# Nanobody mutants against an Aeromonas Gfo/Idh/MocA family protein

Target, a Gfo/Idh/MocA family protein from Aeromonas (possibly a single domain): MQQRSSDQPLRWGIAGAGAIARRFCQDVNGHASDSRVVAIAARDQARAQDFADEQGLPHAHGSYQALAESPEVEAVYVAVIHPEHAALIELMLLAGKHVLVEKPAVTRVVDWDRLV

Starting nanobody, numbered sequentially along the chain: EVQLVESGGGLVQAGGFLRLSCELRGSISSTDAVAWFRQAPGKEREFVAGMRNSTHYAEFVKGRFTISRDNAKSTVYLQMSSLKPEDTAIYFCARLELRRGLLGRLTPTYWGRGTQVTVSS

This is the structural model for those sequences.
Amino acid sequence: MQQRSSDQPLRWGIAGAGAIARRFCQDVNGHASDSRVVAIAARDQARAQDFADEQGLPHAHGSYQALAESPEVEAVYVAVIHPEHAALIELMLLAGKHVLVEKPAVTRVVDWDRLV
Amino acid sequence: EVQLVESGGGLVQAGGFLRLSCELRGSISSTDAVAWFRQAPGKEREFVAGMRNSTHYAEFVKGRFTISRDNAKSTVYLQMSSLKPEDTAIYFCARLELRRGLLGRLTPTYWGRGTQVTVSS
Repeated sequence: MQQRSSDQPLRWGIAGAGAIARRFCQDVNGHASDSRVVAIAARDQARAQDFADEQGLPHAHGSYQALAESPEVEAVYVAVIHPEHAALIELMLLAGKHVLVEKPAVTRVVDWDRLV
Repeated sequence: EVQLVESGGGLVQAGGFLRLSCELRGSISSTDAVAWFRQAPGKEREFVAGMRNSTHYAEFVKGRFTISRDNAKSTVYLQMSSLKPEDTAIYFCARLELRRGLLGRLTPTYWGRGTQVTVSS
């Protein structure tokens, strides 16, 4: 994570309400002073809300489009393991978000040419 | 050399419509991300709409504008309807490139010269 000198933590949203997302919330909100998870998105509002209630998050979205549109979110952790996560990455990038993708160690977060 | 050429701007009454065109020339792929931005006098450039395989719109668009592309003509369009005086601006198209780093982000790196849209009340 690039070190930031802002008075405000970087505001994260998570796309995908699974075990990987829970781990990310616990790691960031429990240990990172320069980052905070503020939003969760799932394909279903009830699932997103249940996750937000469980993890103490202020915002829950029933679609990835709503997460992409949220002004509260500066960066998105793409926590889906589904083969169609390329479309989700593109959505968040076009929406102007910084994007981090759940994946084994790679030299860069997103390879634009490989998403096509 | 990458070149983006906008056209289609002009003077239109409030509630009217315009279709802007951005011709993509040079070393540019039909799969490149392209976006429209606008800049009113004394204001910063702001994102309007962008596309690659999918599309994204700024909140203020609220369904009034549609971005599309015709790969055979190497052209990206912005169909504007229900125009308001606050839409008055110079409209630019840009090619977006992925910025390297720990986090990915698209940034505009090649710009057209812009086309003026003026909406009178």

All structures and binding effects described here were predicted computationally, and none was measured.

Mutant 1. L98Q and L103P were made together in CDR3. Binder Leu98 had rested against target Leu93, Val110 and Trp112, and binder Leu103 against target Trp12, His98 and Leu100. The mutant came out far behind the starting design in the prediction, with no reliable binding mode. A polar glutamine and a backbone-restricting proline could each have disrupted hydrophobic packing, but their effects were not separated.

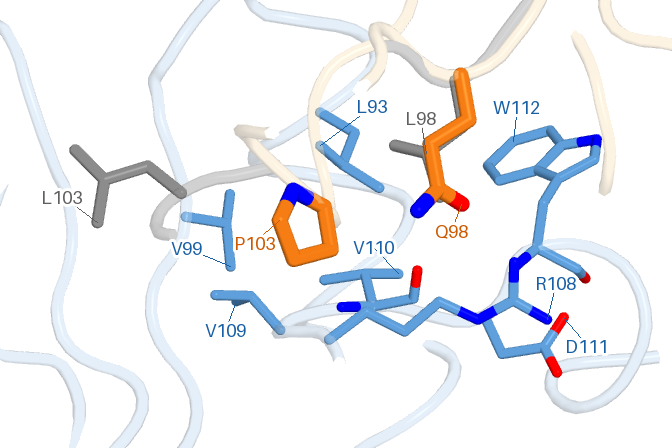
L98Q and L103P overlaid on the earlier pose, with old side chains gray, new ones orange and target residues, including Leu93, Val99 and Trp112, blue. These views use one predicted model apiece and draw its polar contacts as dashes; a bond that most other predictions lack is treated as absent in the text.

Mutant 2. L106R replaced a CDR3 leucine that lay against target Leu93, Leu94 and Trp112. It underperformed badly in silico and could not be placed with confidence. A long, charged side chain probably fitted this nonpolar patch poorly.

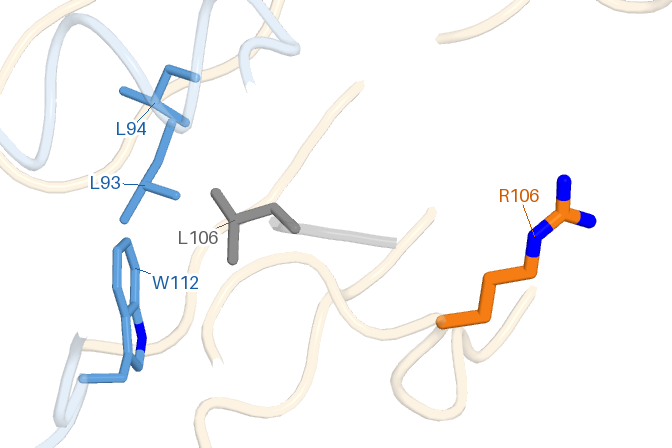
L106R overlaid on the earlier pose, beside target Leu93, Leu94 and Trp112.

Mutant 3. N53L altered a CDR2 asparagine that touched target Glu90 and hydrogen-bonded to it through the backbone. Predicted affinity was essentially unchanged, so the replacement was not kept. Leucine preserved both interactions, suggesting that the main chain mattered more here than the side chain.

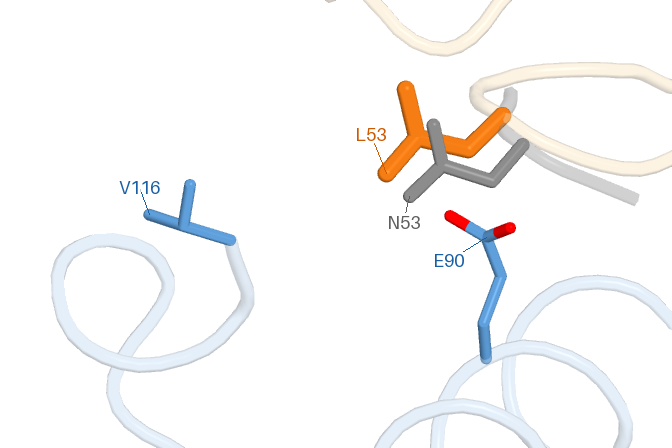
N53L with target Glu90 and Val116.

Mutant 4. R105G removed the CDR3 side chain that leaned on target His98. This was expected to reduce affinity sharply, and no dependable pose emerged. Glycine may have both given up that contact and made the loop too flexible.

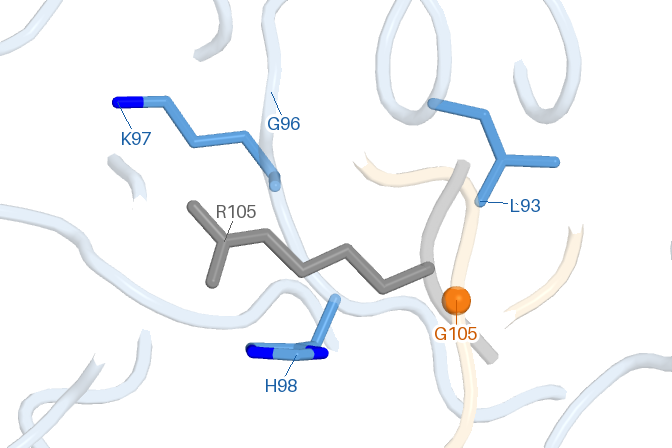
R105G near target Lys97 and His98.

Mutant 5. S54I replaced a CDR2 serine whose side chain and backbone both hydrogen-bonded to target Glu90. The mutant outperformed the starting design in silico and became the parent sequence. Isoleucine kept the backbone bond and packed against Glu90, Leu91 and Leu94 on the target helix, while binder Lys62 gained a salt bridge to target Glu69. Covering the leucines was apparently worth more than the hydroxyl's hydrogen bond.

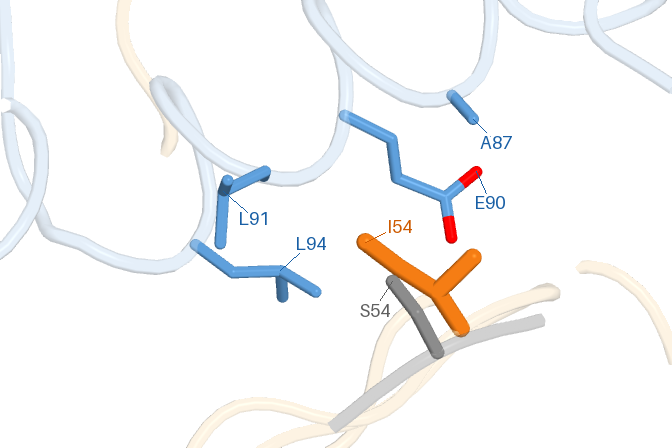
S54I beside target Glu90, Leu91 and Leu94.

Mutant 6. R105T put threonine in place of the arginine lying on target His98. It came out level with the parent sequence in the prediction and was set aside. Threonine still touched His98 and added a hydrogen bond to it, although binder Ala33 lost contact with target Trp112 and binder His56 lost a hydrogen bond to target Gln65. Given the glycine result, position 105 seemed to need a side chain, but not a positive charge.

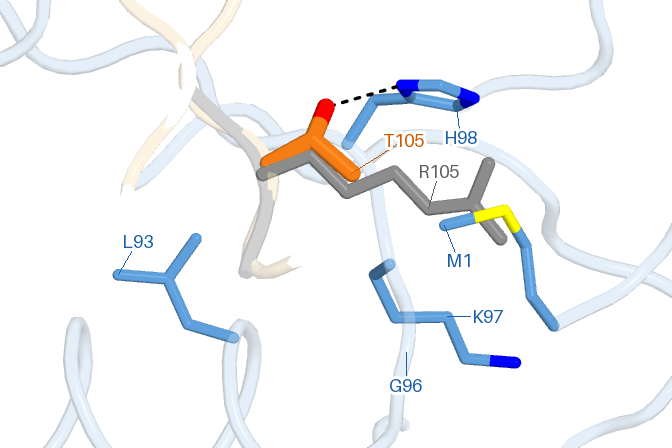
R105T near target Lys97 and His98.

Mutant 7. L106I exchanged the leucine on target Leu93, Leu94 and Trp112 for its isomer. The mutant fell far behind in the prediction, and its placement was uncertain. Hydrophobicity alone was evidently not enough: isoleucine branches closer to the backbone, which may have spoiled the fit or the loop's conformation.

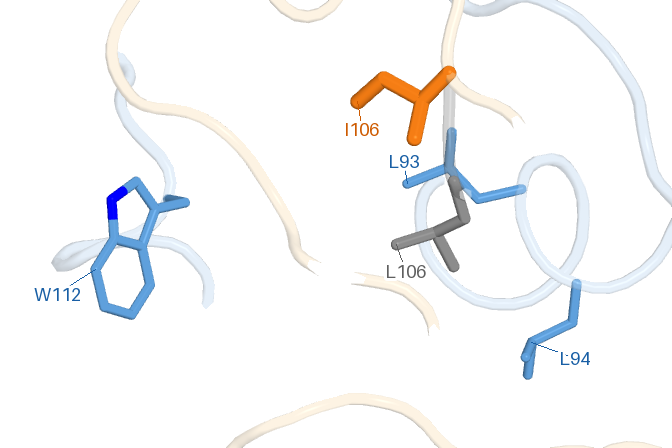
L106I with target Leu93, Leu94 and Trp112.

Mutant 8. H56Y in CDR2 was combined with T107V in CDR3. Binder His56 had hydrogen-bonded to target Gln65 and touched Leu91, Leu94 and Ala95, whereas binder Thr107 had no persistent target contact. The pair was expected to enhance affinity, and both replacements entered the parent sequence. Tyr56 gave up the Gln65 bond, kept the other contacts and reached target Glu69, while Val107 made no lasting contact. The larger ring was a plausible cause, but an indirect effect of valine could not be excluded.

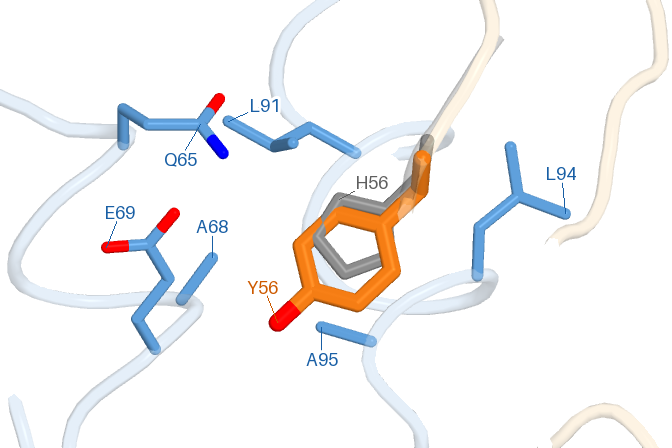
H56Y among target Gln65, Glu69, Leu91, Leu94 and Ala95.

Mutant 9. G104L added a side chain to a CDR3 glycine that formed a main-chain hydrogen bond with Val99, in a target strand. This mutant came out ahead in the prediction and became the parent sequence. Leu104 retained the bond and packed on target Val110, and binder Leu103 gained contact with Val99. The added nonpolar packing probably outweighed a hydrogen bond lost between binder Asn53 and target Glu90.

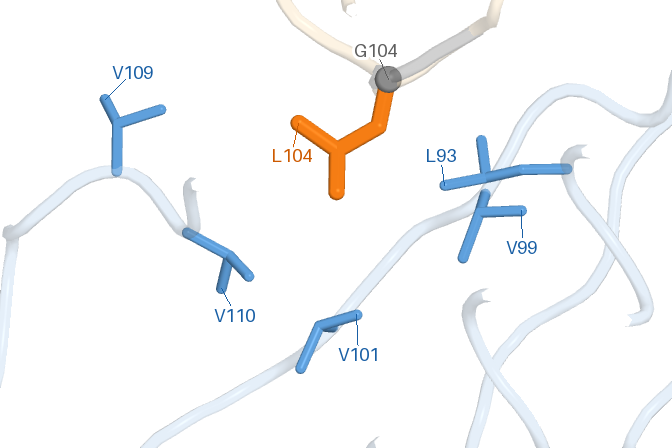
G104L beside target Val99 and Val110.

Mutant 10. L104D replaced that leucine, which bonded to the target Val99 backbone and touched Val110. It underperformed the parent sequence in silico. Aspartate kept the backbone bond but lost Val110, and the pose shifted, taking binder Leu98 off target Trp112 and bringing binder Leu103 to target Leu115. A carboxylate was probably ill suited to these nonpolar surroundings.

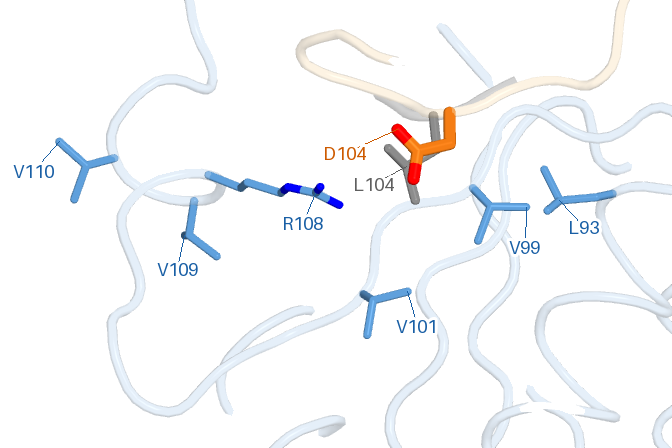
L104D near target Leu93, Val99 and Val110.

Mutant 11. R100W changed a CDR3 arginine that rested on Val109, in a target loop. The replacement was expected to reduce affinity and was dropped. Tryptophan lay against target Val110 instead, an exchange that did not by itself explain the result.

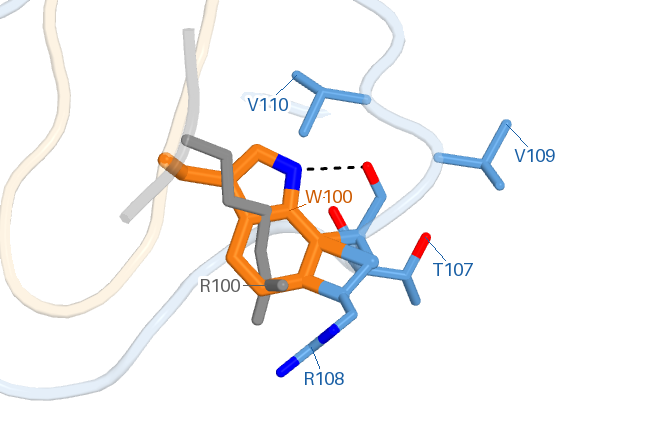
R100W with target Val109 and Val110.

Mutant 12. Y56R replaced the tyrosine covering target Glu69, Leu91, Leu94 and Ala95. The prediction put it behind the parent sequence. Arginine kept the nonpolar contacts, hydrogen-bonded to the Leu94 backbone and formed a salt bridge with Glu69, but binder Lys62 lost its own bridge to that glutamate. One ion pair had seemingly just displaced another, at the cost of a rigid ring.

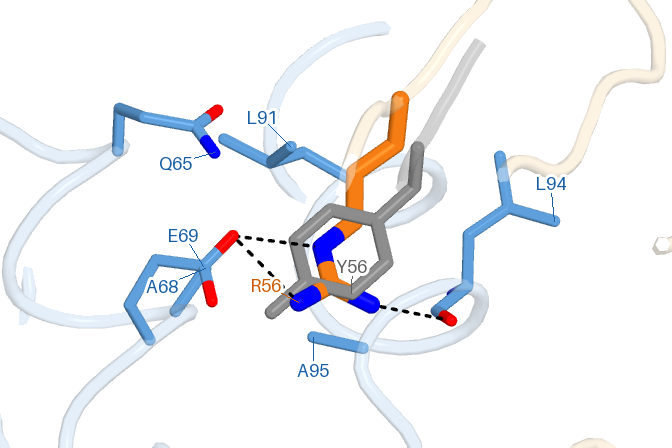
Y56R among target Glu69, Leu91, Leu94 and Ala95.

Mutant 13. R52N and L103Y were made together. Binder Arg52, in CDR2, had formed a salt bridge with target Glu90 and packed on Trp112, while binder Leu103 touched target Trp12, His98, Val99 and Leu100. In silico, the combination underperformed. Asn52 still touched Trp112 but traded the salt bridge for a backbone hydrogen bond to Glu90, and Tyr103 gained target Leu10 while losing Val99. The lost charge, the bulkier ring or both could have been responsible.

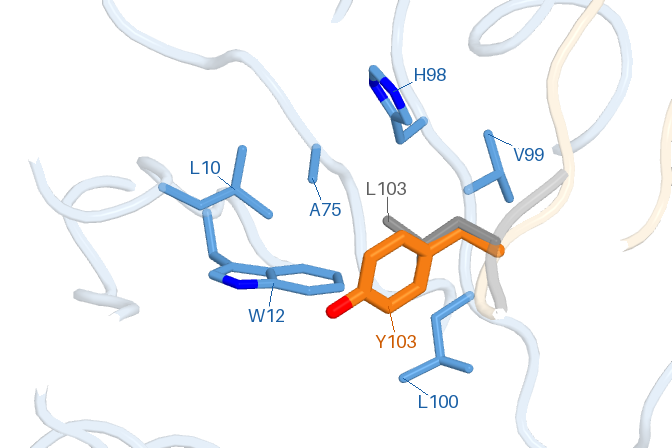
L103Y against target Leu10, Trp12, His98, Val99 and Leu100.

Mutant 14. G50S altered a CDR2 glycine that only grazed target Leu94. No real change in affinity was predicted, and the parent sequence stood. Serine packed on Leu94 and hydrogen-bonded to its backbone, and binder Asn53 regained its bond to target Glu90. Binder Tyr56 lost contact with target Leu91, however, which may have offset these gains.

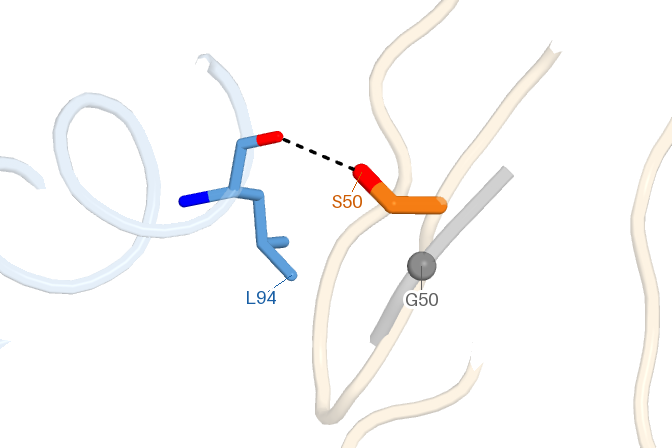
G50S beside target Leu94.

Mutant 15. Y56F was paired with L103W. Binder Tyr56 had covered target Glu69, Leu91, Leu94 and Ala95, and binder Leu103 had touched target Trp12, His98, Val99 and Leu100. The mutant came out behind in the prediction. Phe56 kept the tyrosine's contacts and added target Ala68, whereas Trp103 reached target Leu10 but lost Val99 and Leu100. This hinted at excess bulk at position 103, although neither replacement was tested alone.

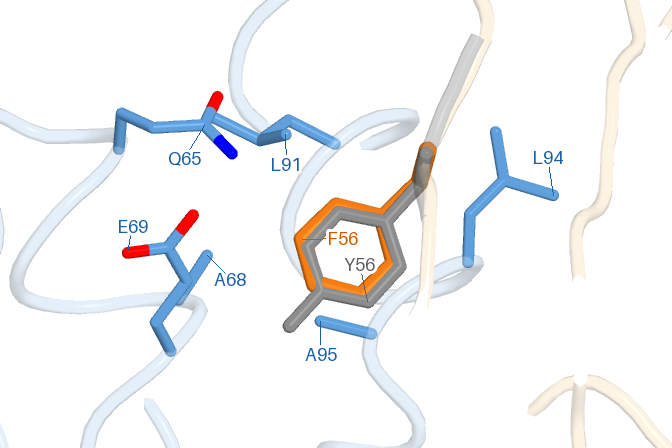
Y56F among target Ala68, Glu69, Leu91, Leu94 and Ala95.

Mutant 16. G50K placed lysine at the glycine that skimmed target Leu94. It performed much like the parent sequence in silico and was not retained. Like serine, lysine touched Leu94 and bonded to its backbone, and binder Asn53 renewed its side-chain bond to target Glu90. Position 50 appeared to have room for quite different side chains without benefiting from them.

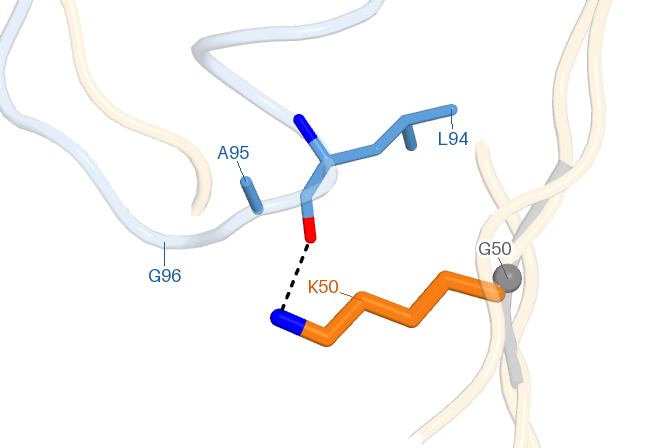
G50K near target Leu94, Ala95 and Gly96.

Mutant 17. Y56T shortened the side chain lying across target Glu69, Leu91, Leu94 and Ala95. It was expected to reduce affinity greatly. Threonine hydrogen-bonded to Gln65 and kept Leu94 and Ala95, but no longer reached Glu69 or Leu91, and the salt bridge from binder Lys62 disappeared. Gains elsewhere, including binder Ala33 on target Trp112, did not compensate. Threonine was probably too small to span these helices.

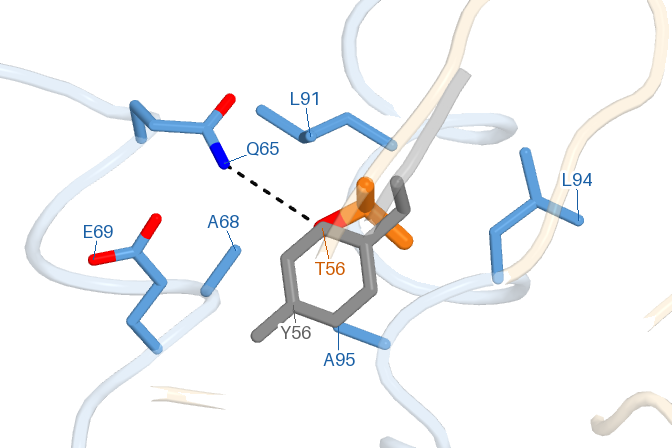
Y56T with target Gln65, Glu69, Leu91, Leu94 and Ala95.

The best design overall was mutant 9, carrying S54I, H56Y, G104L and T107V. It had a confidently modelled interface and came out far ahead of the starting nanobody in the prediction.

Final sequence: EVQLVESGGGLVQAGGFLRLSCELRGSISSTDAVAWFRQAPGKEREFVAGMRNITYYAEFVKGRFTISRDNAKSTVYLQMSSLKPEDTAIYFCARLELRRGLLLRLVPTYWGRGTQVTVSS

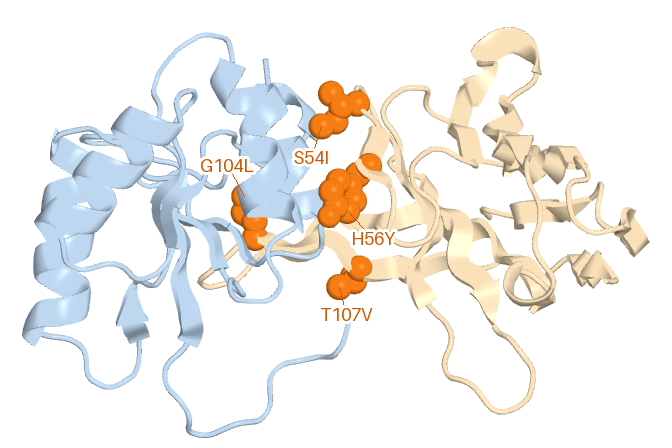
The final complex, with the target pale blue, the binder pale orange and side chains that differ from the start as orange spheres.

Against this target, the predictions favored nonpolar side chains of the right shape, supported by backbone hydrogen bonds to target Glu90 and Val99. In CDR2, they favored isoleucine at binder position 54 and a large aromatic residue, tyrosine, at 56, both covering target Leu91 and Leu94. The best design also had salt bridges from binder Arg52 to target Glu90 and from binder Lys62 to target Glu69. In CDR3, they favored leucine at 106 against target Leu93, Leu94 and Trp112, and leucine at 104 against target Val110. Binder Leu98 and Leu103 also looked worth keeping, though they were only changed in double mutants.

Binder positions 50 and 53 tolerated the replacements tried, and 105 accepted threonine. The predictions argued against charged residues at 104 and 106, isoleucine at 106, glycine at 105, tryptophan at 100, and arginine or threonine at 56. New polar contacts alone did not improve predicted affinity, whereas every improved mutant had added packing against the target.